The binder, an antibody Fv, covers a mostly looped surface of an actinomycete Rieske domain-containing protein, edged by strand residues and a bit of helix. Every structure and binding outcome here comes from prediction, and nothing is measured.

Target: MQLIPLKDVHEGKAKRVEIEGLRIAVTYINGSVYAFSDMCTHANYALSEGPIHAEDLTIECWKHGAQFCLKTGQAISLPATRPMNTYQVEVIDGDVYVHLPQEGSP

Starting design: VH: EVQLVESGGGLVQPGGSLRLSCAASGYTFKDYATHWVRQAPGKGLEWVGMIRNRSGSTRFNPNFKDRFTISADTSKNTAYLQMNSLRAEDTAVYYCATSSVYITTAQYWGQGTLVTVSS VL: DIQMTQSPSSLSASVGDRVTITCKSSQSLYDSGEDKNYLAWYQQKPGKAPKLLIYWASTLQSGVPSRFSGSGSGTDFTLTISSLQPEDFATYYCQQDKYKVETFGQGTKVEIK

H: and L: mark the binder's heavy and light chains, each numbered sequentially. Unprefixed residues belong to the target. Each mutant is built on, and compared with, the running best.

## Mutant 1

Problem: What do H:R52T, L:S32T and L:E34K do together?

Solution: The predicted effect is neutral. In CDR-H2, H:R52 gives up its salt bridge to E60 and hydrogen bonds to the W62 and K63 backbone. CDR-L1 loses bonds to H42, N44 and H64. New contacts, H:T104 with K63 and L:K98 with Y45, may compensate.

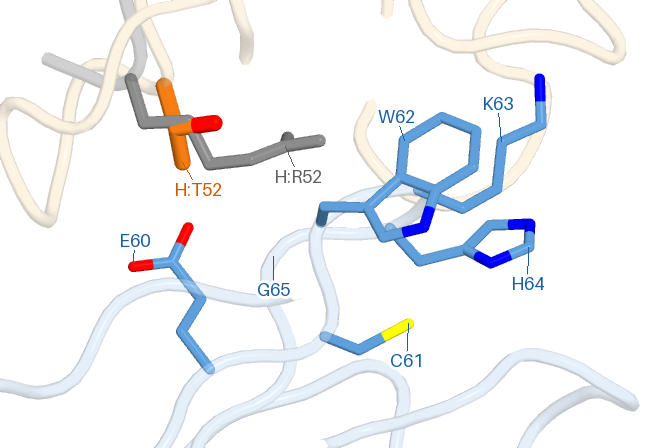
H:R52T beside target residues E60 to G65, with the old side chain gray, the new one orange and the target blue. Each close-up shows one of several predicted models, with close polar atoms joined by dashes; the text counts only contacts that most of the models share.

## Mutant 2

Problem: How do L:S32K, L:K98R and L:K100V fare?

Solution: Their predicted effect is negative. L:K32 drops serine's bond to N44. In CDR-L3, L:R98 settles against Y45, while the short L:V100 keeps W62 but loses E49. Either loss could be responsible.

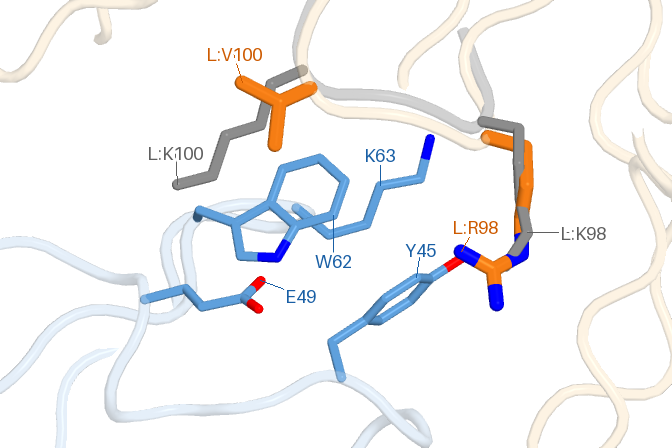
L:K98R and L:K100V with Y45, E49, W62 and K63.

## Mutant 3

Problem: What follows from L:D97S in CDR-L3?

Solution: The prediction hardly moves. Serine loses the salt bridge to K63 but keeps the backbone hydrogen bond, suggesting that the charge is dispensable.

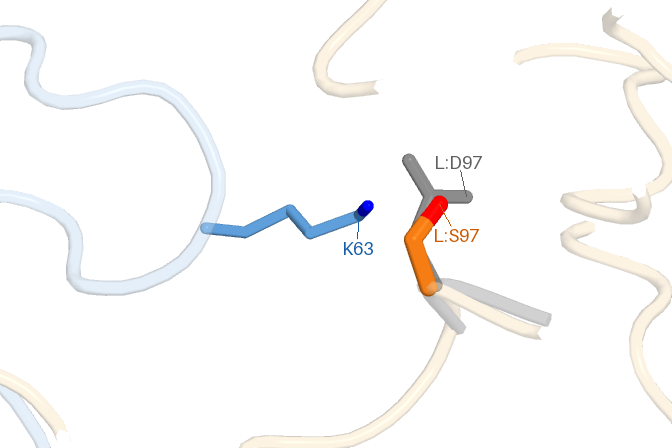
L:D97S beside K63.

## Mutant 4

Problem: What happens with H:R52G and L:K100R?

Solution: The predicted effect is strongly negative. No reliable pose emerges, so new contacts are unknown. Glycine may loosen CDR-H2, or arginine may fit poorly where lysine meets E49 and W62.

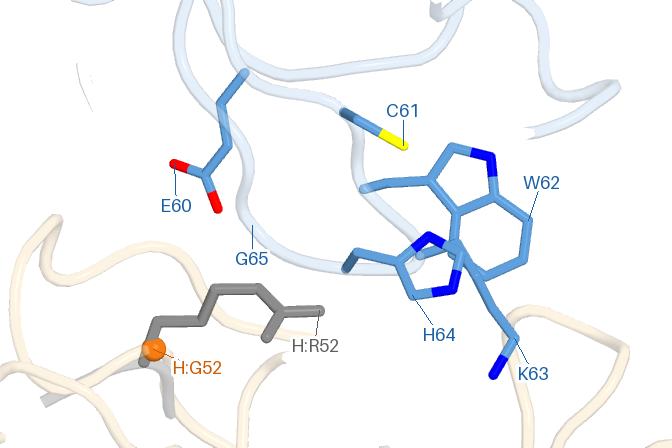
H:R52G with target residues E60 to G65.

## Mutant 5

Problem: How do L:K98L and L:Y99A affect the design?

Solution: They are neutral in the prediction. Both CDR-L3 positions only graze the target around W62, before and after, which may explain their tolerance.

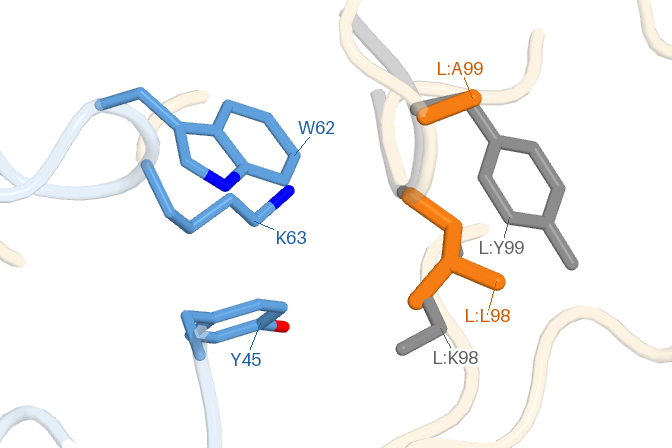
L:K98L and L:Y99A near Y45, W62 and K63.

## Mutant 6

Problem: What comes of H:R52E, H:V101F and L:D97S?

Solution: A large negative effect is predicted, and the binder cannot be placed with confidence. L:D97S is tolerated alone, so suspicion falls on the others. Glutamate may repel E60, and phenylalanine may crowd the CDR-H3 site where valine meets H64 and P79.

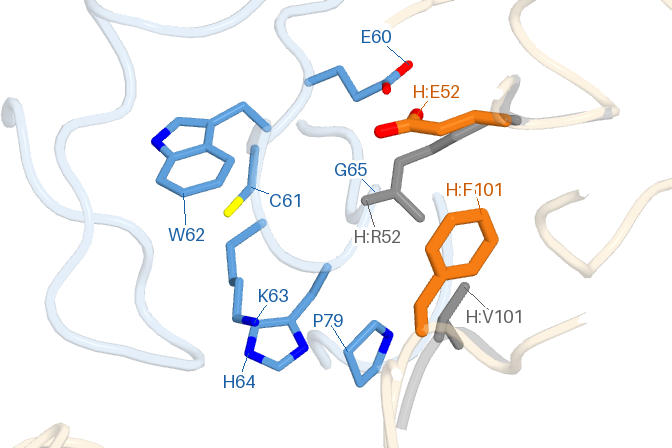
H:R52E and H:V101F laid onto the earlier design's pose, with E60 to G65 and P79.

## Mutant 7

Problem: What does L:G33S do in CDR-L1?

Solution: Its predicted effect is negligible. Where glycine skims N44, serine rests against it and bonds to its backbone. Neighboring L:S32 loses its own N44 bond, so the gain may cancel out.

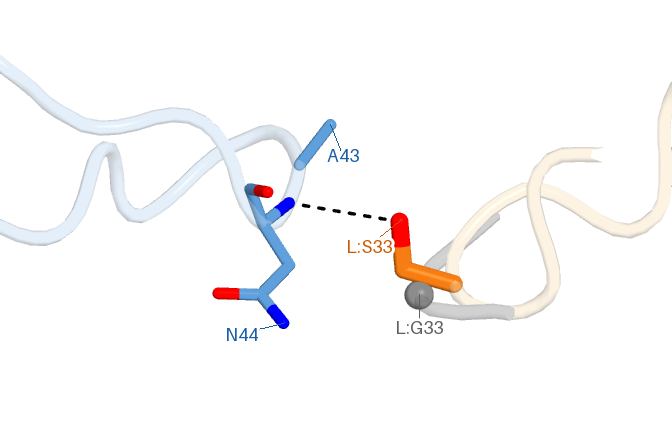
L:G33S beside A43 and N44.

## Mutant 8

Problem: How does H:T104D fare alongside L:D31I?

Solution: The predicted effect is neutral. In CDR-H3, aspartate turns a glancing contact into packing on K63 and H64 and a bond to H64, but H:R52 loses its E60 salt bridge. L:I31 lies against Y45 as aspartate does.

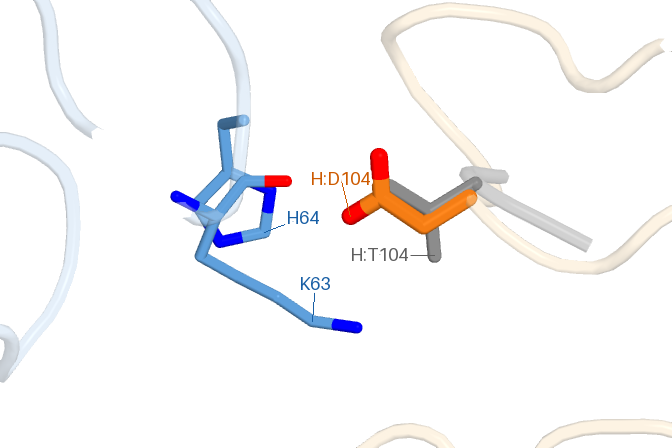
H:T104D with K63 and H64.

## Mutant 9

Problem: What results from L:E34D in CDR-L1?

Solution: Predicted binding stays level. The shorter acid still touches A43 but no longer bonds to H42 or H64, so those bonds appear to contribute little.

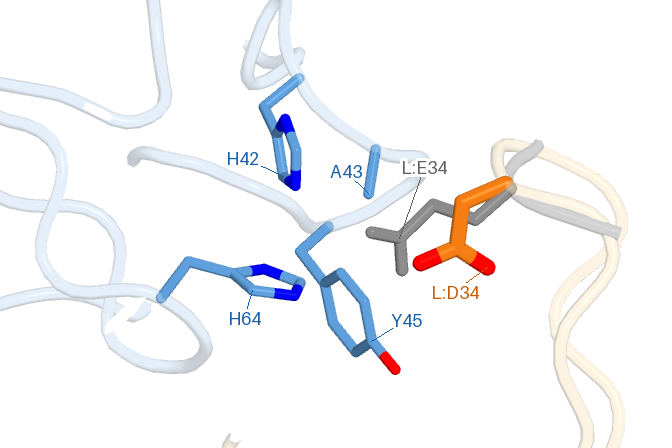
L:E34D among H42, A43, Y45 and H64.

## Mutant 10

Problem: What does L:D31Y do in CDR-L1?

Solution: The predicted effect is positive, and this becomes the running best. Tyrosine keeps aspartate's packing on Y45 and adds hydrogen bonds to the backbone of A43, N44 and Y45. Its long, hydroxyl-tipped ring probably offers what the isoleucine of mutant 8 cannot. Nearby, L:S32 releases N44 and L:E34 trades H42 for Y45.

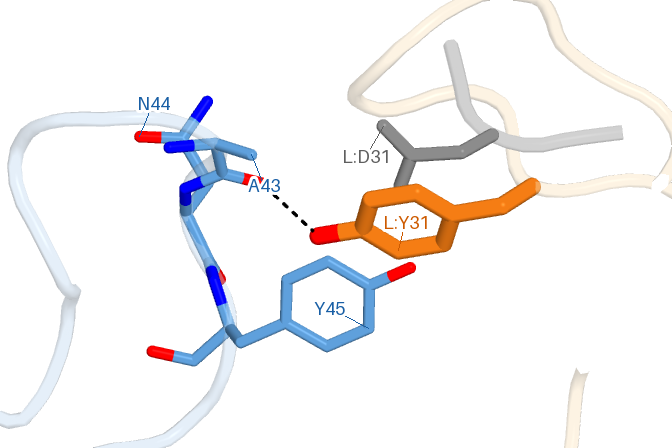
L:D31Y with A43, N44 and Y45.

## Mutant 11

Problem: How do H:S57M and L:D97P fare?

Solution: Together they have a negative predicted effect. In CDR-H2, methionine keeps P51 and reaches W62, but lacks the hydroxyl that bonds to E60. Proline retains the backbone bond to K63 without the salt bridge. Since mutant 3 tolerates losing that bridge, the lost E60 bond or proline's rigidity is the likelier cause.

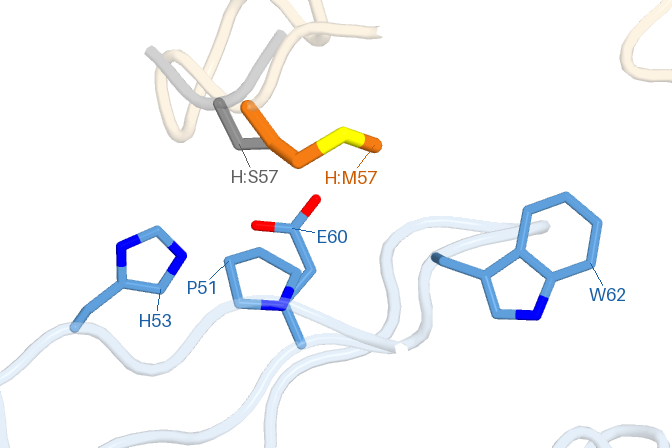
H:S57M with P51, H53, E60 and W62.

## Mutant 12

Problem: What follows from L:Y38H, L:D97E and L:K98Y?

Solution: No real change is predicted. In CDR-L1, histidine stays against K63 and swaps tyrosine's H64 bond for bonds to Y45 and K63. L:E97 preserves aspartate's contacts, and L:Y98 stays peripheral. Polar contacts seem merely rearranged.

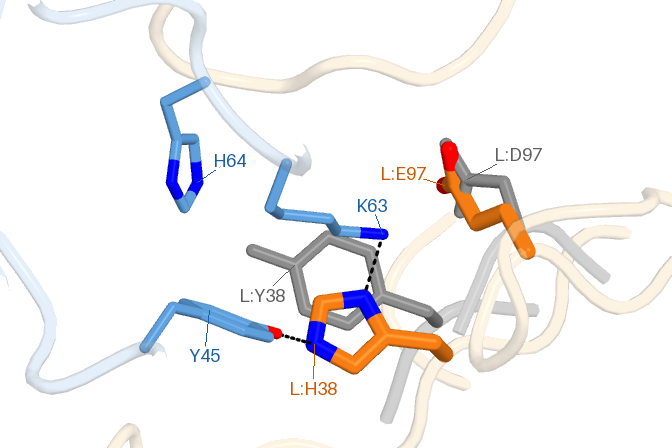
L:Y38H and L:D97E with Y45, K63 and H64.

## Mutant 13

Problem: What happens with L:E34Y?

Solution: This mutation has a strongly negative predicted effect, leaving no dependable pose. Glutamate sits against A43 and bonds to Y45 and H64. Aspartate and lysine are tolerated in earlier mutants, so ring bulk is a likelier culprit than lost charge.

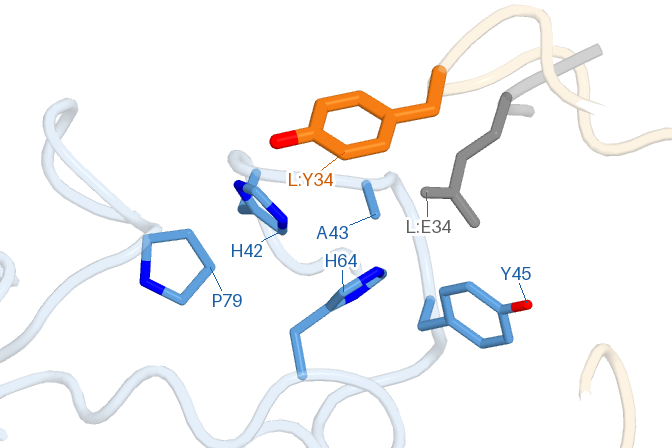
L:E34Y with H42, A43, Y45, H64 and P79.

## Mutant 14

Problem: What do H:V101I and L:G33Y do together?

Solution: Their predicted effect is positive, and both enter the running best. Isoleucine keeps P79 and exchanges H64 for L78, a good nonpolar match. Tyrosine lies against A43 and N44, which glycine only brushes. Either added surface could explain the gain, which comes despite H:T104 and L:E34 losing contacts with H64.

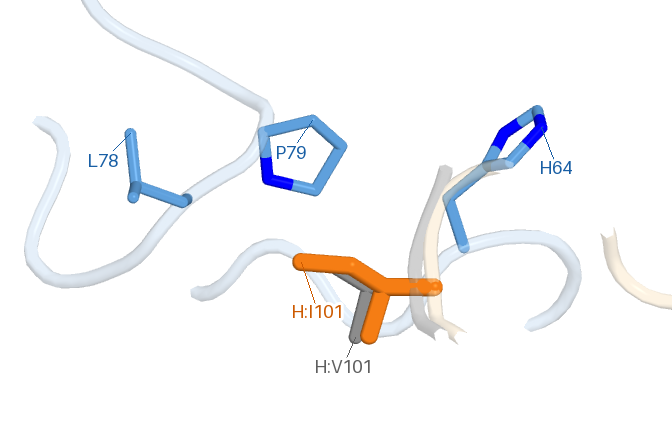
H:V101I with H64, L78 and P79.

## Mutant 15

Problem: How do H:R52Q, L:D35N and L:Y99M fare?

Solution: A positive effect is predicted, and all three join the running best. Glutamine keeps the G65 packing but loses arginine's E60 salt bridge and bonds to the W62 and K63 backbone, while H:T104 regains H64. L:N35 in CDR-L1 stays off the target and L:M99 skims W62, like their predecessors. The contacts do not explain the gain.

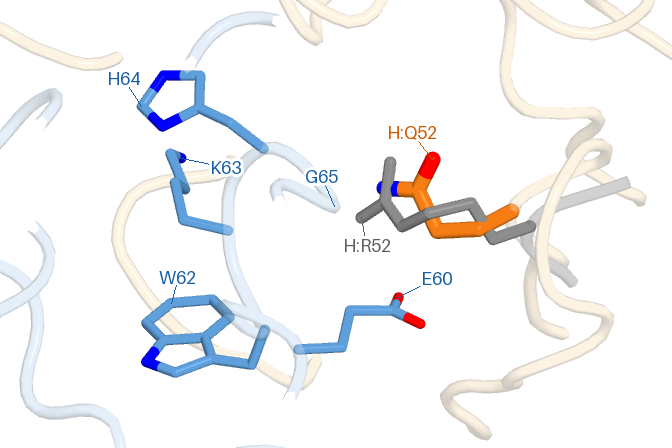
H:R52Q with E60, W62, K63, H64 and G65.

## Mutant 16

Problem: What does L:M99S do in CDR-L3?

Solution: The predicted effect is neutral, so methionine stays. Both side chains only graze W62, consistent with a position at the interface's edge.

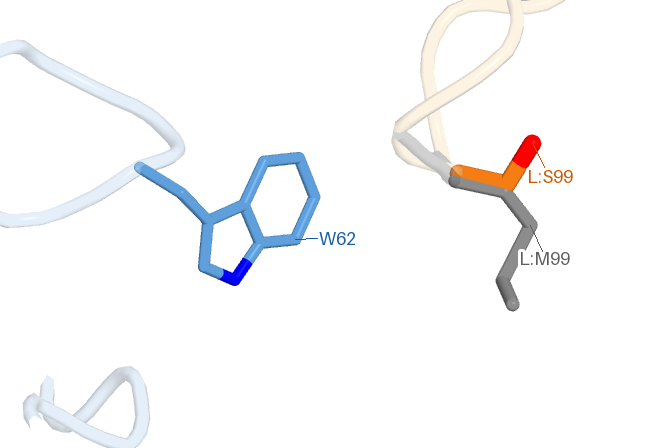
L:M99S near W62.

## What the target wants

The best design is mutant 15, carrying H:R52Q, H:V101I, L:D31Y, L:G33Y, L:D35N and L:Y99M. It is predicted to be far better than the start, with a confidently modelled interface.

Final design: VH: EVQLVESGGGLVQPGGSLRLSCAASGYTFKDYATHWVRQAPGKGLEWVGMIQNRSGSTRFNPNFKDRFTISADTSKNTAYLQMNSLRAEDTAVYYCATSSIYITTAQYWGQGTLVTVSS VL: DIQMTQSPSSLSASVGDRVTITCKSSQSLYYSYENKNYLAWYQQKPGKAPKLLIYWASTLQSGVPSRFSGSGSGTDFTLTISSLQPEDFATYYCQQDKMKVETFGQGTKVEIK

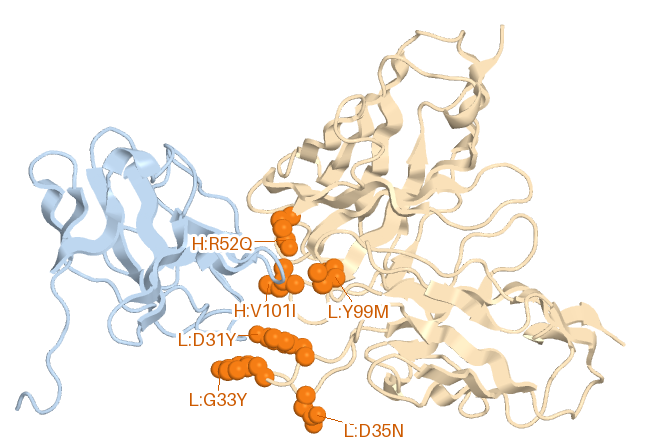
The whole final complex, with the target pale blue, the binder pale orange and side chains that differ from the start as orange spheres.

The predictions favor covering the target's A43 to Y45 loop with tyrosine at L:31, the only gain traced to a single mutation. They also favor tyrosine at L:33 paired with isoleucine at H:101, which joins H:Y102 on the nonpolar L78 and P79 patch.

The rest of the modelled interface uses small hydroxyl side chains at H:55 and H:57 for E60, H:R59 on W62, H:Q52 on G65 and H:T104 on H64. L:Y38 and the L:97 backbone hold K63, and L:K100 spans E49 and W62. Salt bridges from H:52 and L:97 appear optional, and L:98 and L:99 accept varied side chains.

The clearest thing to avoid is tyrosine at L:34, where the predictions favor a slimmer polar residue. Glycine or glutamate at H:52, phenylalanine at H:101, methionine at H:57, lysine at L:32, proline at L:97 and replacing L:K100 also warrant caution, though each appears only in combination with other mutations.